# Side-chain swaps in a nanobody against a Flavobacteriales T9SS domain protein

The target was the T9SS C-terminal target domain-containing protein from Flavobacteriales.

Target sequence: MFCRVDLSIYPNPVFEFLHVSVSNDVIGESYQIVNQLGQVVLTGKIDNKNLILDLANIEKGIYILEVQTVKKELFKIL

Starting nanobody, numbered sequentially along the chain: QVQLQESGGGLVQAGGSLRLSCAASGGTSSIYLMGWFRQAPGKEREFVAASRWNGDSTYYADSVRGRFTISRDNAKNTVYLEMNSLKPEDTAVYYCAAITSTGGSITDPSRYDFWGQGTQVTVSS

Folding the sequences together gives this model.
């Protein structure tokens, strides 16, 4: 038996608004978006299982969405 | 400076429809995005739908996708929420809210800079 944190995102690639779905057991945890240099460009709190992140002021490129240190999704901003 | 006023709430039977309006005034050129939230008794405010103020992009909570439609009338500075196939679970006070800057989570109520006073929607079984 194992415990999983489901993390999914769409669309990928994304222009401005990223939809994020997580399992209930990470509600109350933090998320962060990290660029290719390892710099955090956006952080926030997970306050429900569905979030929509406004990325309009983030540079184009490849990023990682991290929830806890072990749940990660790679995505591209156009 | 931005002021928001909701209207159109009321009592409706399950399966019915209702249209909410949110009229914006005062500094409306600074609005980036308009959203609808709702709050049932004993619960936190939850995201319902959002629309770009100057654009056609719309976003919906999963619980309302396919049943609710957000729209905007540019001439009236008004955002609408058309609610179809209403369920008792949709009973709540509905709030209109506005964001004036980019960034963050649009599903997070703390990101919204201006709020209306709310309108009650009650769906009877």
């Amino acid at each position: 038996m194992f415990c999983r944190v489901d993390l999914s995102i769409y669309p990928n690639p994304v222009f401005e608004f990223l939809h994020v779905s997580v399992s209930n057991d990470v509600i109350g945890e933090s998320y962060q978006i990290v660029n290719q240099l390892g710099q955090v460009v956006l952080t926030g709190k997970i306050d429900n299982k569905n979030l929509i992140l406004d990325l309009a002021n983030i540079e184009k490129g490849i990023y990682i969405l991290e929830v806890q240190t072990v749940k990660k999704e790679l995505f591209k901003i156009l | 400076q931005v002021q928001l006023q909701e209207s159109g709430g009321g009592l409706v039977q399950a399966g019915g429809s209702l249209r909410l309006s949110c009229a914006a005034s005062g500094g409306t050129s600074s609005i980036y995005l308009m959203g609808w939230f709702r709050q049932a008794p004993g619960k936190e405010r939850e995201f319902v739908a959002a629309s770009r103020w100057n654009g056609d992009s719309t976003y919906y909570a999963d619980s309302v996708r396919g049943r609710f439609t957000i729209s905007r009338d540019n001439a009236k500075n008004t955002v609408y929420l058309e609610m179809n196939s209403l369920k008792p679970e949709d009973t709540a006070v509905y709030y209109c809210a506005a964001i004036t800057s980019t960034g963050g989570s649009i599903t997070d109520p703390s990101r919204y800079d201006f709020w209306g006073q709310g309108t009650q929607v009650t769906v009877s079984s």

All structures and outcomes here come from computation, and none reflects a measured affinity.

## 1. T107Y

The CDR3 swap T107Y was computed to be strongly unfavorable relative to the starting design, which remained the template. The threonine had rested against target L51 and I52 and hydrogen-bonded to the I52 backbone. The mutant had no reliable pose, so the role of the bulkier ring was uncertain.

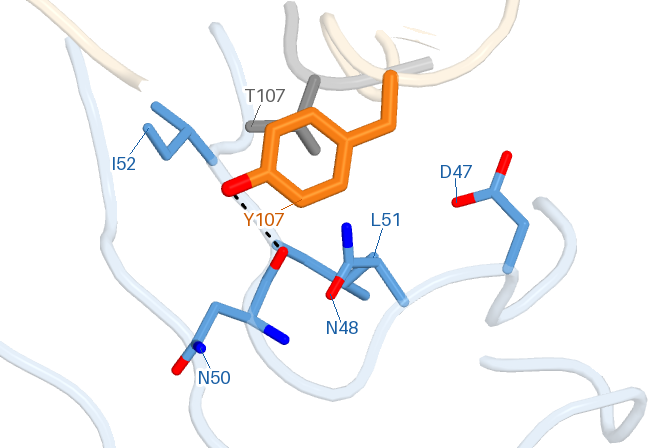
T107Y near target N48, N50, L51 and I52, with the old side chain gray, the new one orange and target residues blue. Only one of the repeated predictions is pictured each time, with dashes for its possible hydrogen bonds; the discussion ignores those that don't recur across predictions.

## 2. L33T, G104N and D108F

Combining L33T in CDR1 with G104N and D108F in CDR3 was computed to be highly unfavorable. Binder L33 had touched target F17, binder G104 had paired backbones with target D54, and binder D108 had sat near the like charge of target D47. The mutant could not be placed confidently, and no single swap could be blamed.

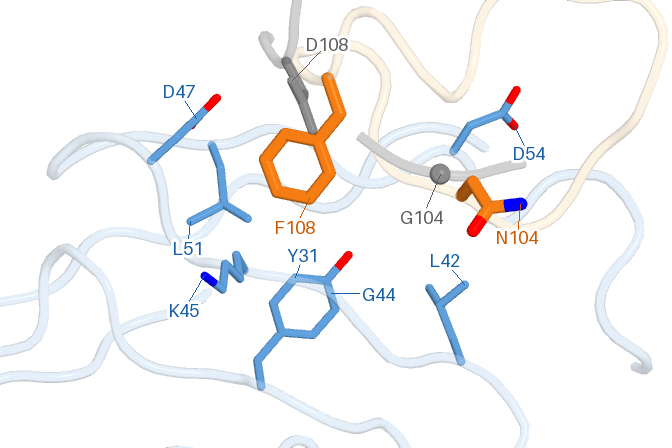
D108F and G104N with target residues including L42, D47 and D54.

## 3. R52F

In CDR2, R52F was computed to be unfavorable. The arginine had formed a salt bridge with target E16 and lain against target F17. Phenylalanine cannot supply that charge, a plausible reason for the mutant's uncertain placement.

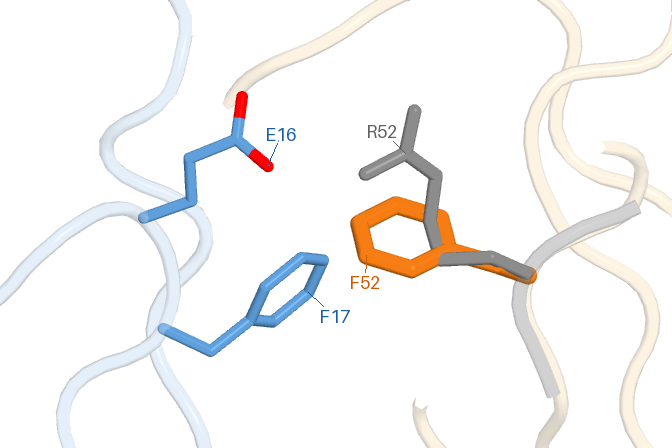
R52F beside target E16 and F17.

## 4. G104E

The CDR3 mutant G104E was computed to be very unfavorable. No dependable pose replaced the glycine's backbone hydrogen bond with target D54. An added carboxylate may have been unwelcome near that aspartate and the nonpolar target L42.

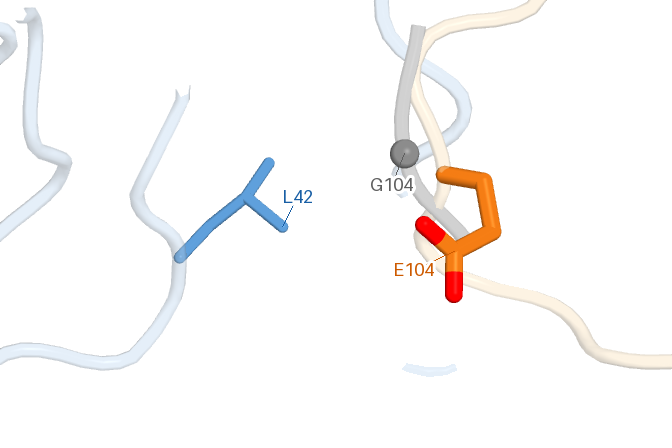
G104E beside target L42.

## 5. G103R

One position earlier, G103R was computed to be strongly unfavorable. The glycine backbone had hydrogen-bonded to target D54. Although arginine can pair with aspartate, no credible complex emerged, suggesting that the loop needed glycine's small size or flexibility here.

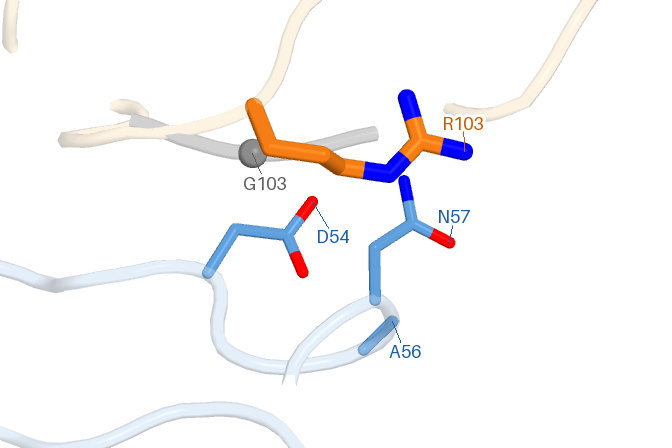
G103R near target D54, A56 and N57.

## 6. I106R

A large unfavorable change was computed for I106R in CDR3. The isoleucine had nestled against target F17 and I52 while pairing backbones with I52. The mutant's position was unresolved, probably because a charged group suited this hydrophobic patch poorly.

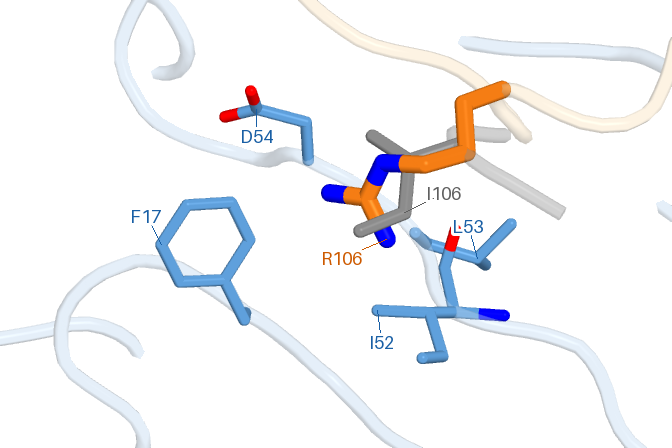
I106R among target F17, I52, L53 and D54.

## 7. G103H

G103H in CDR3 was computed to be highly unfavorable. As with arginine, the model gave no trustworthy pose in place of the one in which glycine hydrogen-bonded to target D54. A ring may have been equally hard to accommodate.

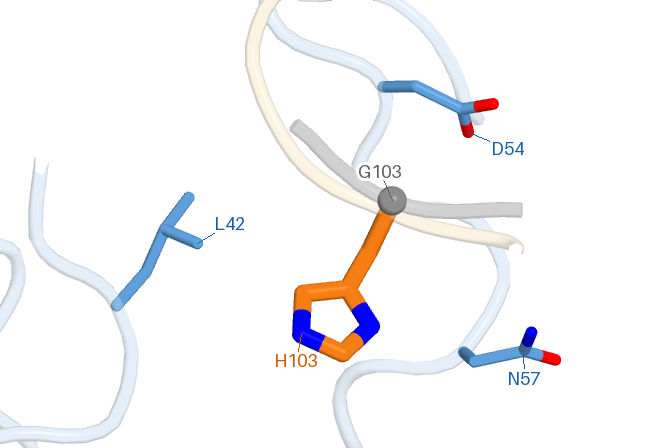
G103H near target L42, D54 and N57.

## 8. G104S

The CDR3 swap G104S was computed to be unfavorable. Serine can in principle keep glycine's backbone bond with target D54, yet the mutant did not dock convincingly. Its small polar side chain may have cost flexibility while offering little to target L42.

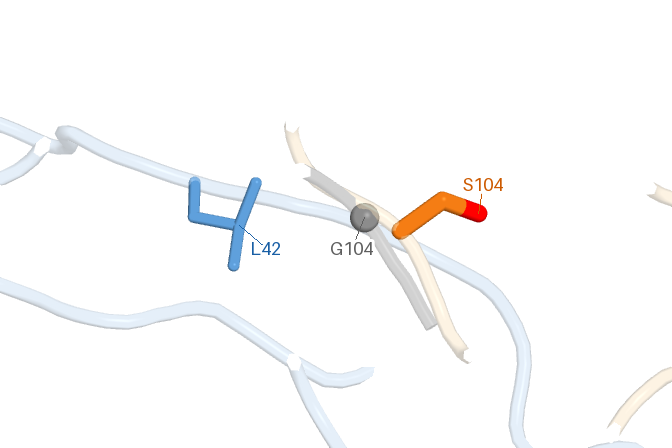
G104S beside target L42.

## 9. Y32I, R52S and D108Y

Together, Y32I in CDR1, R52S in CDR2 and D108Y in CDR3 were computed to be strongly unfavorable. The swaps removed the tyrosine that touched target F17 and hydrogen-bonded to target D54, the arginine that paired with target E16, and the aspartate near target D47. Any relief of repulsion apparently fell short, but the uncertain pose left the individual effects unknown.

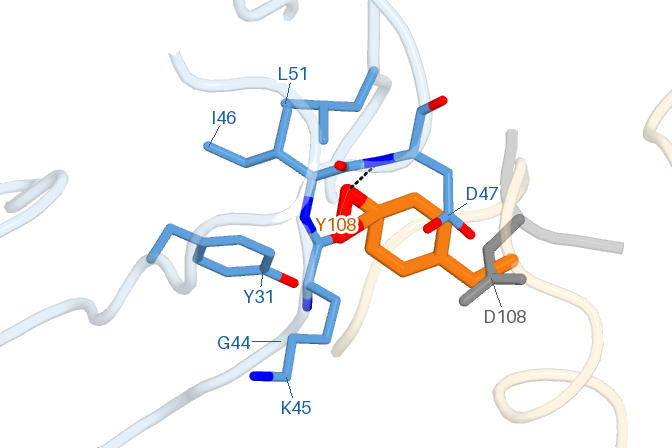
D108Y near target Y31, K45, D47 and L51.

## 10. G103D

For G103D in CDR3, the computed effect was unfavorable. Aspartate brought a like charge toward target D54, the glycine's hydrogen-bond partner, and the pose became unreliable. Since basic, aromatic and acidic replacements all fared badly, having a side chain at all seemed the likelier problem.

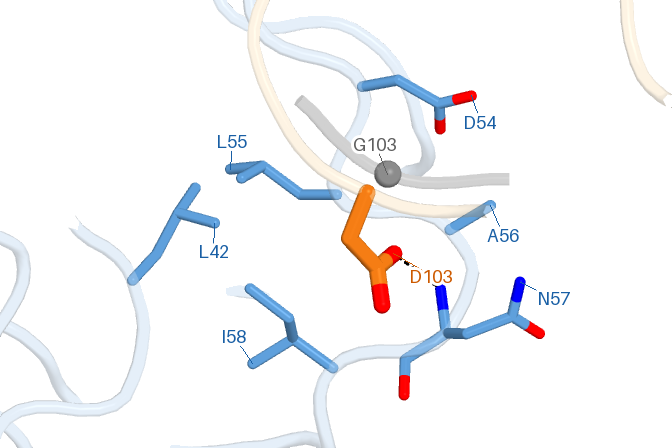
G103D near target D54, L55, A56 and N57.

## 11. Y32R

The CDR1 swap Y32R was computed to be neutral. Tyrosine's contacts with target F17 and D54 gave way to salt bridges with target E16 and D54, and binder Y59 gained contact with target H19. Charge pairing apparently made up for the lost aromatic contact and no more, so the starting design remained the template.

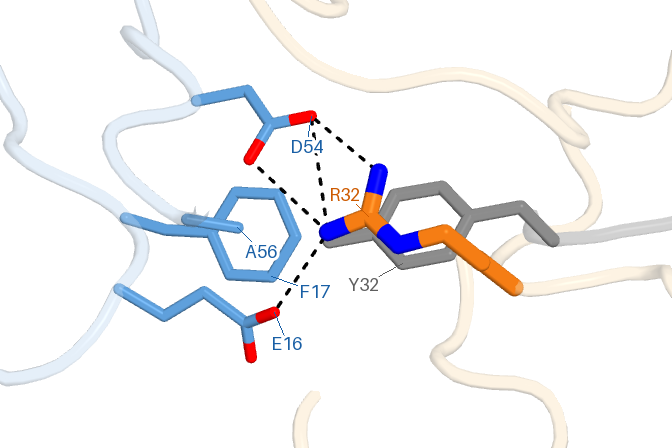
Y32R near target E16, F17 and D54.

## 12. Y59R

Y59R in CDR2 was computed to be favorable, and this mutant became the template. Arginine kept tyrosine's contacts with target F17 and I52 and also reached target H19, forming a hydrogen bond that may explain the gain. Nearby, binder S57 settled against target F17.

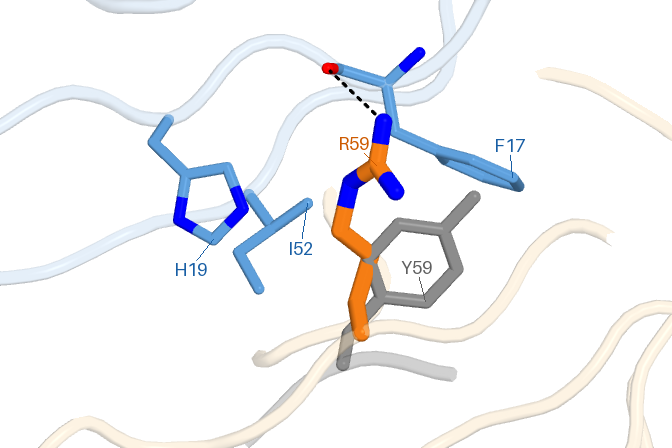
Y59R with target F17, H19 and I52.

## 13. T102P

The CDR3 swap T102P was computed to be favorable and was carried forward. Threonine had touched target A56 and N57, whereas proline touched only N57. The contacts did not explain the gain, though proline may have stiffened the loop in a useful shape.

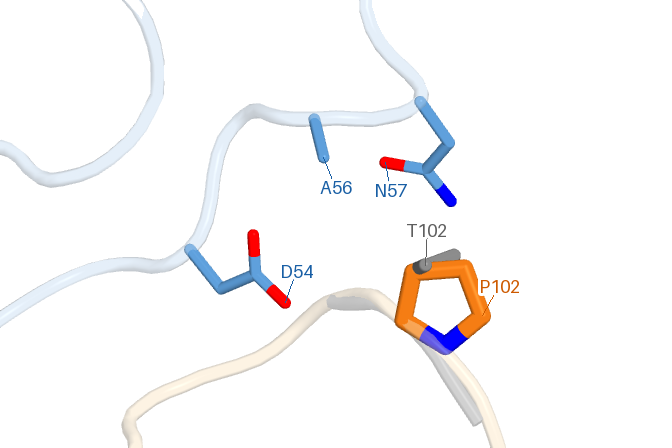
T102P near target D54, A56 and N57.

## 14. R59T

Back in CDR2, R59T was computed to be favorable and entered the template. Threonine retained contact with target F17 and I52 and the hydrogen bond to target H19, although it no longer pressed against that histidine.

Elsewhere, binder framework residues D62 and R65 gained hydrogen bonds to target Y10 and H19, respectively. The backbone of binder D108 bonded to target D47, while binder R52 lost contact with target F17. The shorter side chain may have let the framework settle closer.

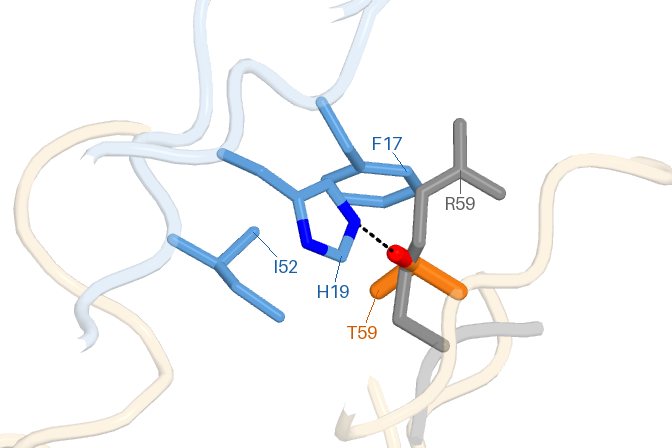
R59T with target F17, H19 and I52.

## 15. G104Y, S105N and T107Y

The CDR3 combination of G104Y, S105N and T107Y was computed to be favorable, and all three swaps were kept. Binder Y104 preserved the backbone bond with target D54 and added contact with target L42. Where serine had only grazed the target, binder N105 lay against L51 and hydrogen-bonded to the I52 backbone. Binder Y107 gave up threonine's hydrogen bond but spread across target N48, N50, L51 and I52.

Binder R52 regained target F17 and added a salt bridge with target D54. Meanwhile, binder Y32 let go of target D54, and binder R65 lost its bond to target H19.

Broader coverage of the target's strands was a plausible benefit, but no swap could be credited individually. T107Y alone had been strongly unfavorable in the starting design, so its effect apparently depended on the accompanying swaps or the altered template.

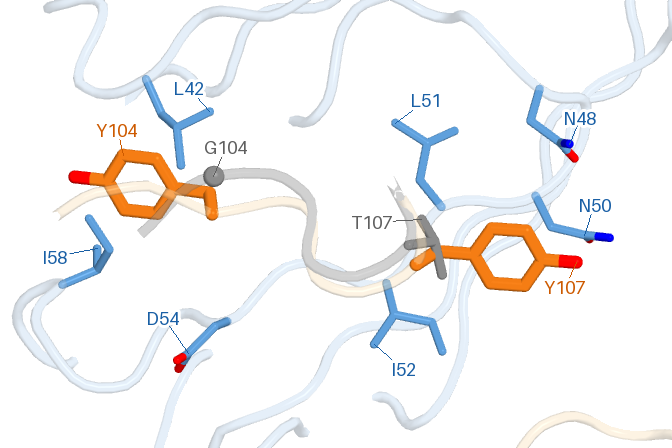
T107Y and G104Y with target L42, N48, N50, L51, I52 and D54.

## 16. N54R

N54R in the binder's CDR2 was computed to make little difference and was not kept. Neither asparagine nor arginine made lasting contact with the target, which probably explains the indifference.

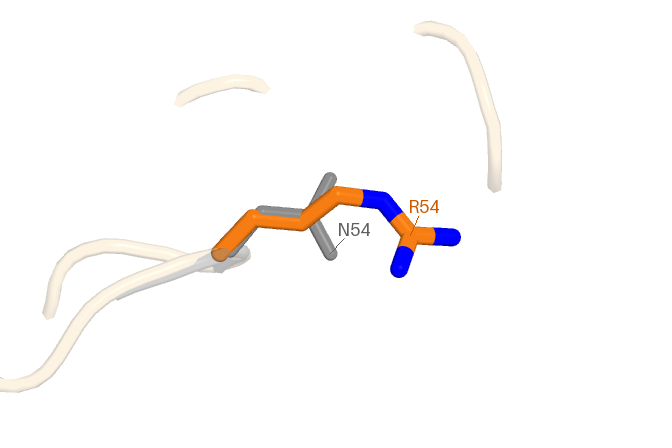
N54R, with no target residue close enough to be drawn.

## 17. I106R

Repeated on the current template, I106R was again computed to be strongly unfavorable. The CDR3 isoleucine still lay against target F17 and I52 and paired backbones with I52, and arginine again left no reliable pose. The remodelled loop apparently still needed a nonpolar anchor.

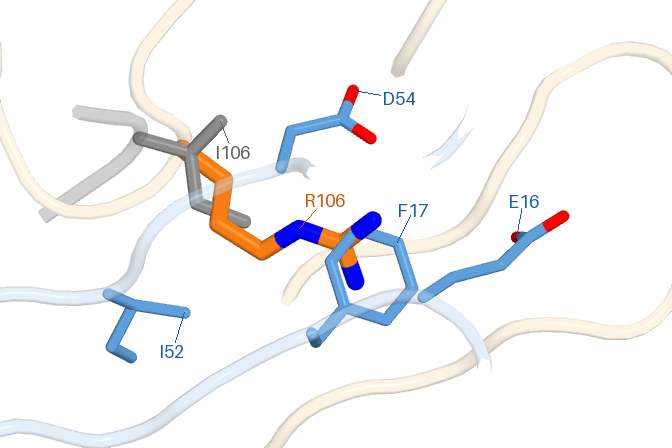
I106R, laid onto the template's pose, near target E16, F17, I52 and D54.

## 18. T59Y

Restoring the original CDR2 residue with T59Y was computed to be highly unfavorable. Threonine had touched target F17 and I52 and hydrogen-bonded to target H19, whereas the mutant could not be positioned with confidence. Tyrosine had been accommodated in the starting design, so its ring may have conflicted specifically with the rearranged interface.

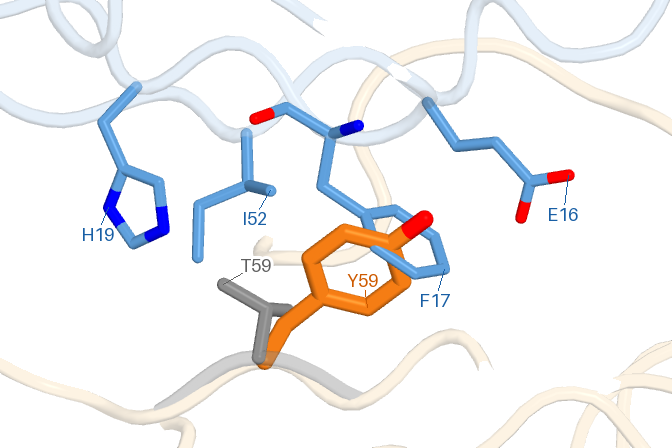
T59Y, laid onto the template's pose, near target F17, H19 and I52.

## 19. N105I

The CDR3 swap N105I was computed to be very unfavorable. Asparagine had contacted target L51 and hydrogen-bonded to the backbone of target I52, while isoleucine merely brushed target Y31, I52 and L53. Binder T59 lost target I52, and binder Y107 shifted from target N50 to D47, gaining a hydrogen bond. Binder S57 also met target E16. These gains apparently could not replace a polar side chain at the strand edge.

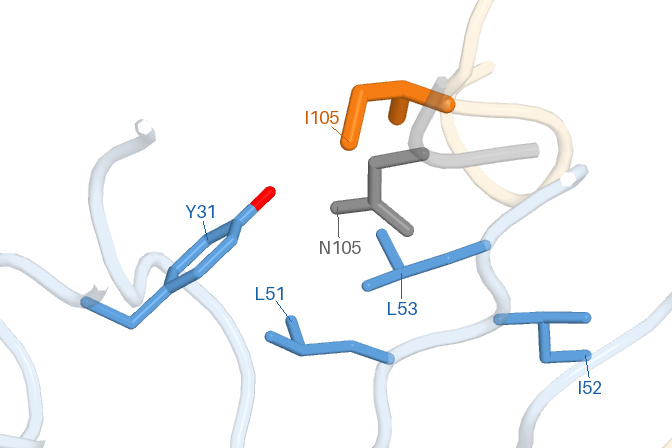
N105I near target Y31, L51, I52 and L53.

## What the predictions favor for this target

The best design was mutant 15, which carried Y59T, T102P, G104Y, S105N and T107Y. It was computed to be far more favorable than the start, with a confidently predicted interface.

Final sequence: QVQLQESGGGLVQAGGSLRLSCAASGGTSSIYLMGWFRQAPGKEREFVAASRWNGDSTTYADSVRGRFTISRDNAKNTVYLEMNSLKPEDTAVYYCAAITSPGYNIYDPSRYDFWGQGTQVTVSS

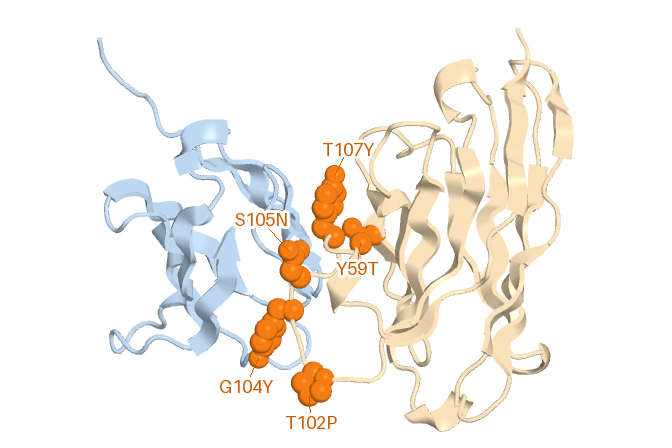
The final complex, with the target pale blue, the binder pale orange and side chains that differ from the start as orange spheres.

The predictions favored a CDR3 running along the target's N50–D54 strand, with binder Y104 and I106 pairing backbones with target D54 and I52. Binder position 106 suited a hydrophobic side chain against target F17 and I52, a patch also covered by binder L33 and F47. Position 105 suited a polar group able to bond to the target backbone. Tyrosines at 104 and 107 were favored as a set with N105, and the loop did best with proline at 102 and glycine at 103.

Outside CDR3, the predictions favored a positive charge at binder position 52, facing target E16 and D54, and a compact hydrogen-bonding threonine at 59, facing target H19. In the final model, binder S57 also bonded to target E16, and framework D62 and R65 to target Y10.

The computed outcomes argued against replacing binder G103 or R52, placing a small polar or acidic residue at 104, or putting isoleucine at 105 or arginine at 106. They also disfavored returning tyrosine to 59 once the interface had rearranged. Binder D108 still lay near the like charge of target D47, but it was replaced only alongside other swaps, so the value of removing that charge remained unknown.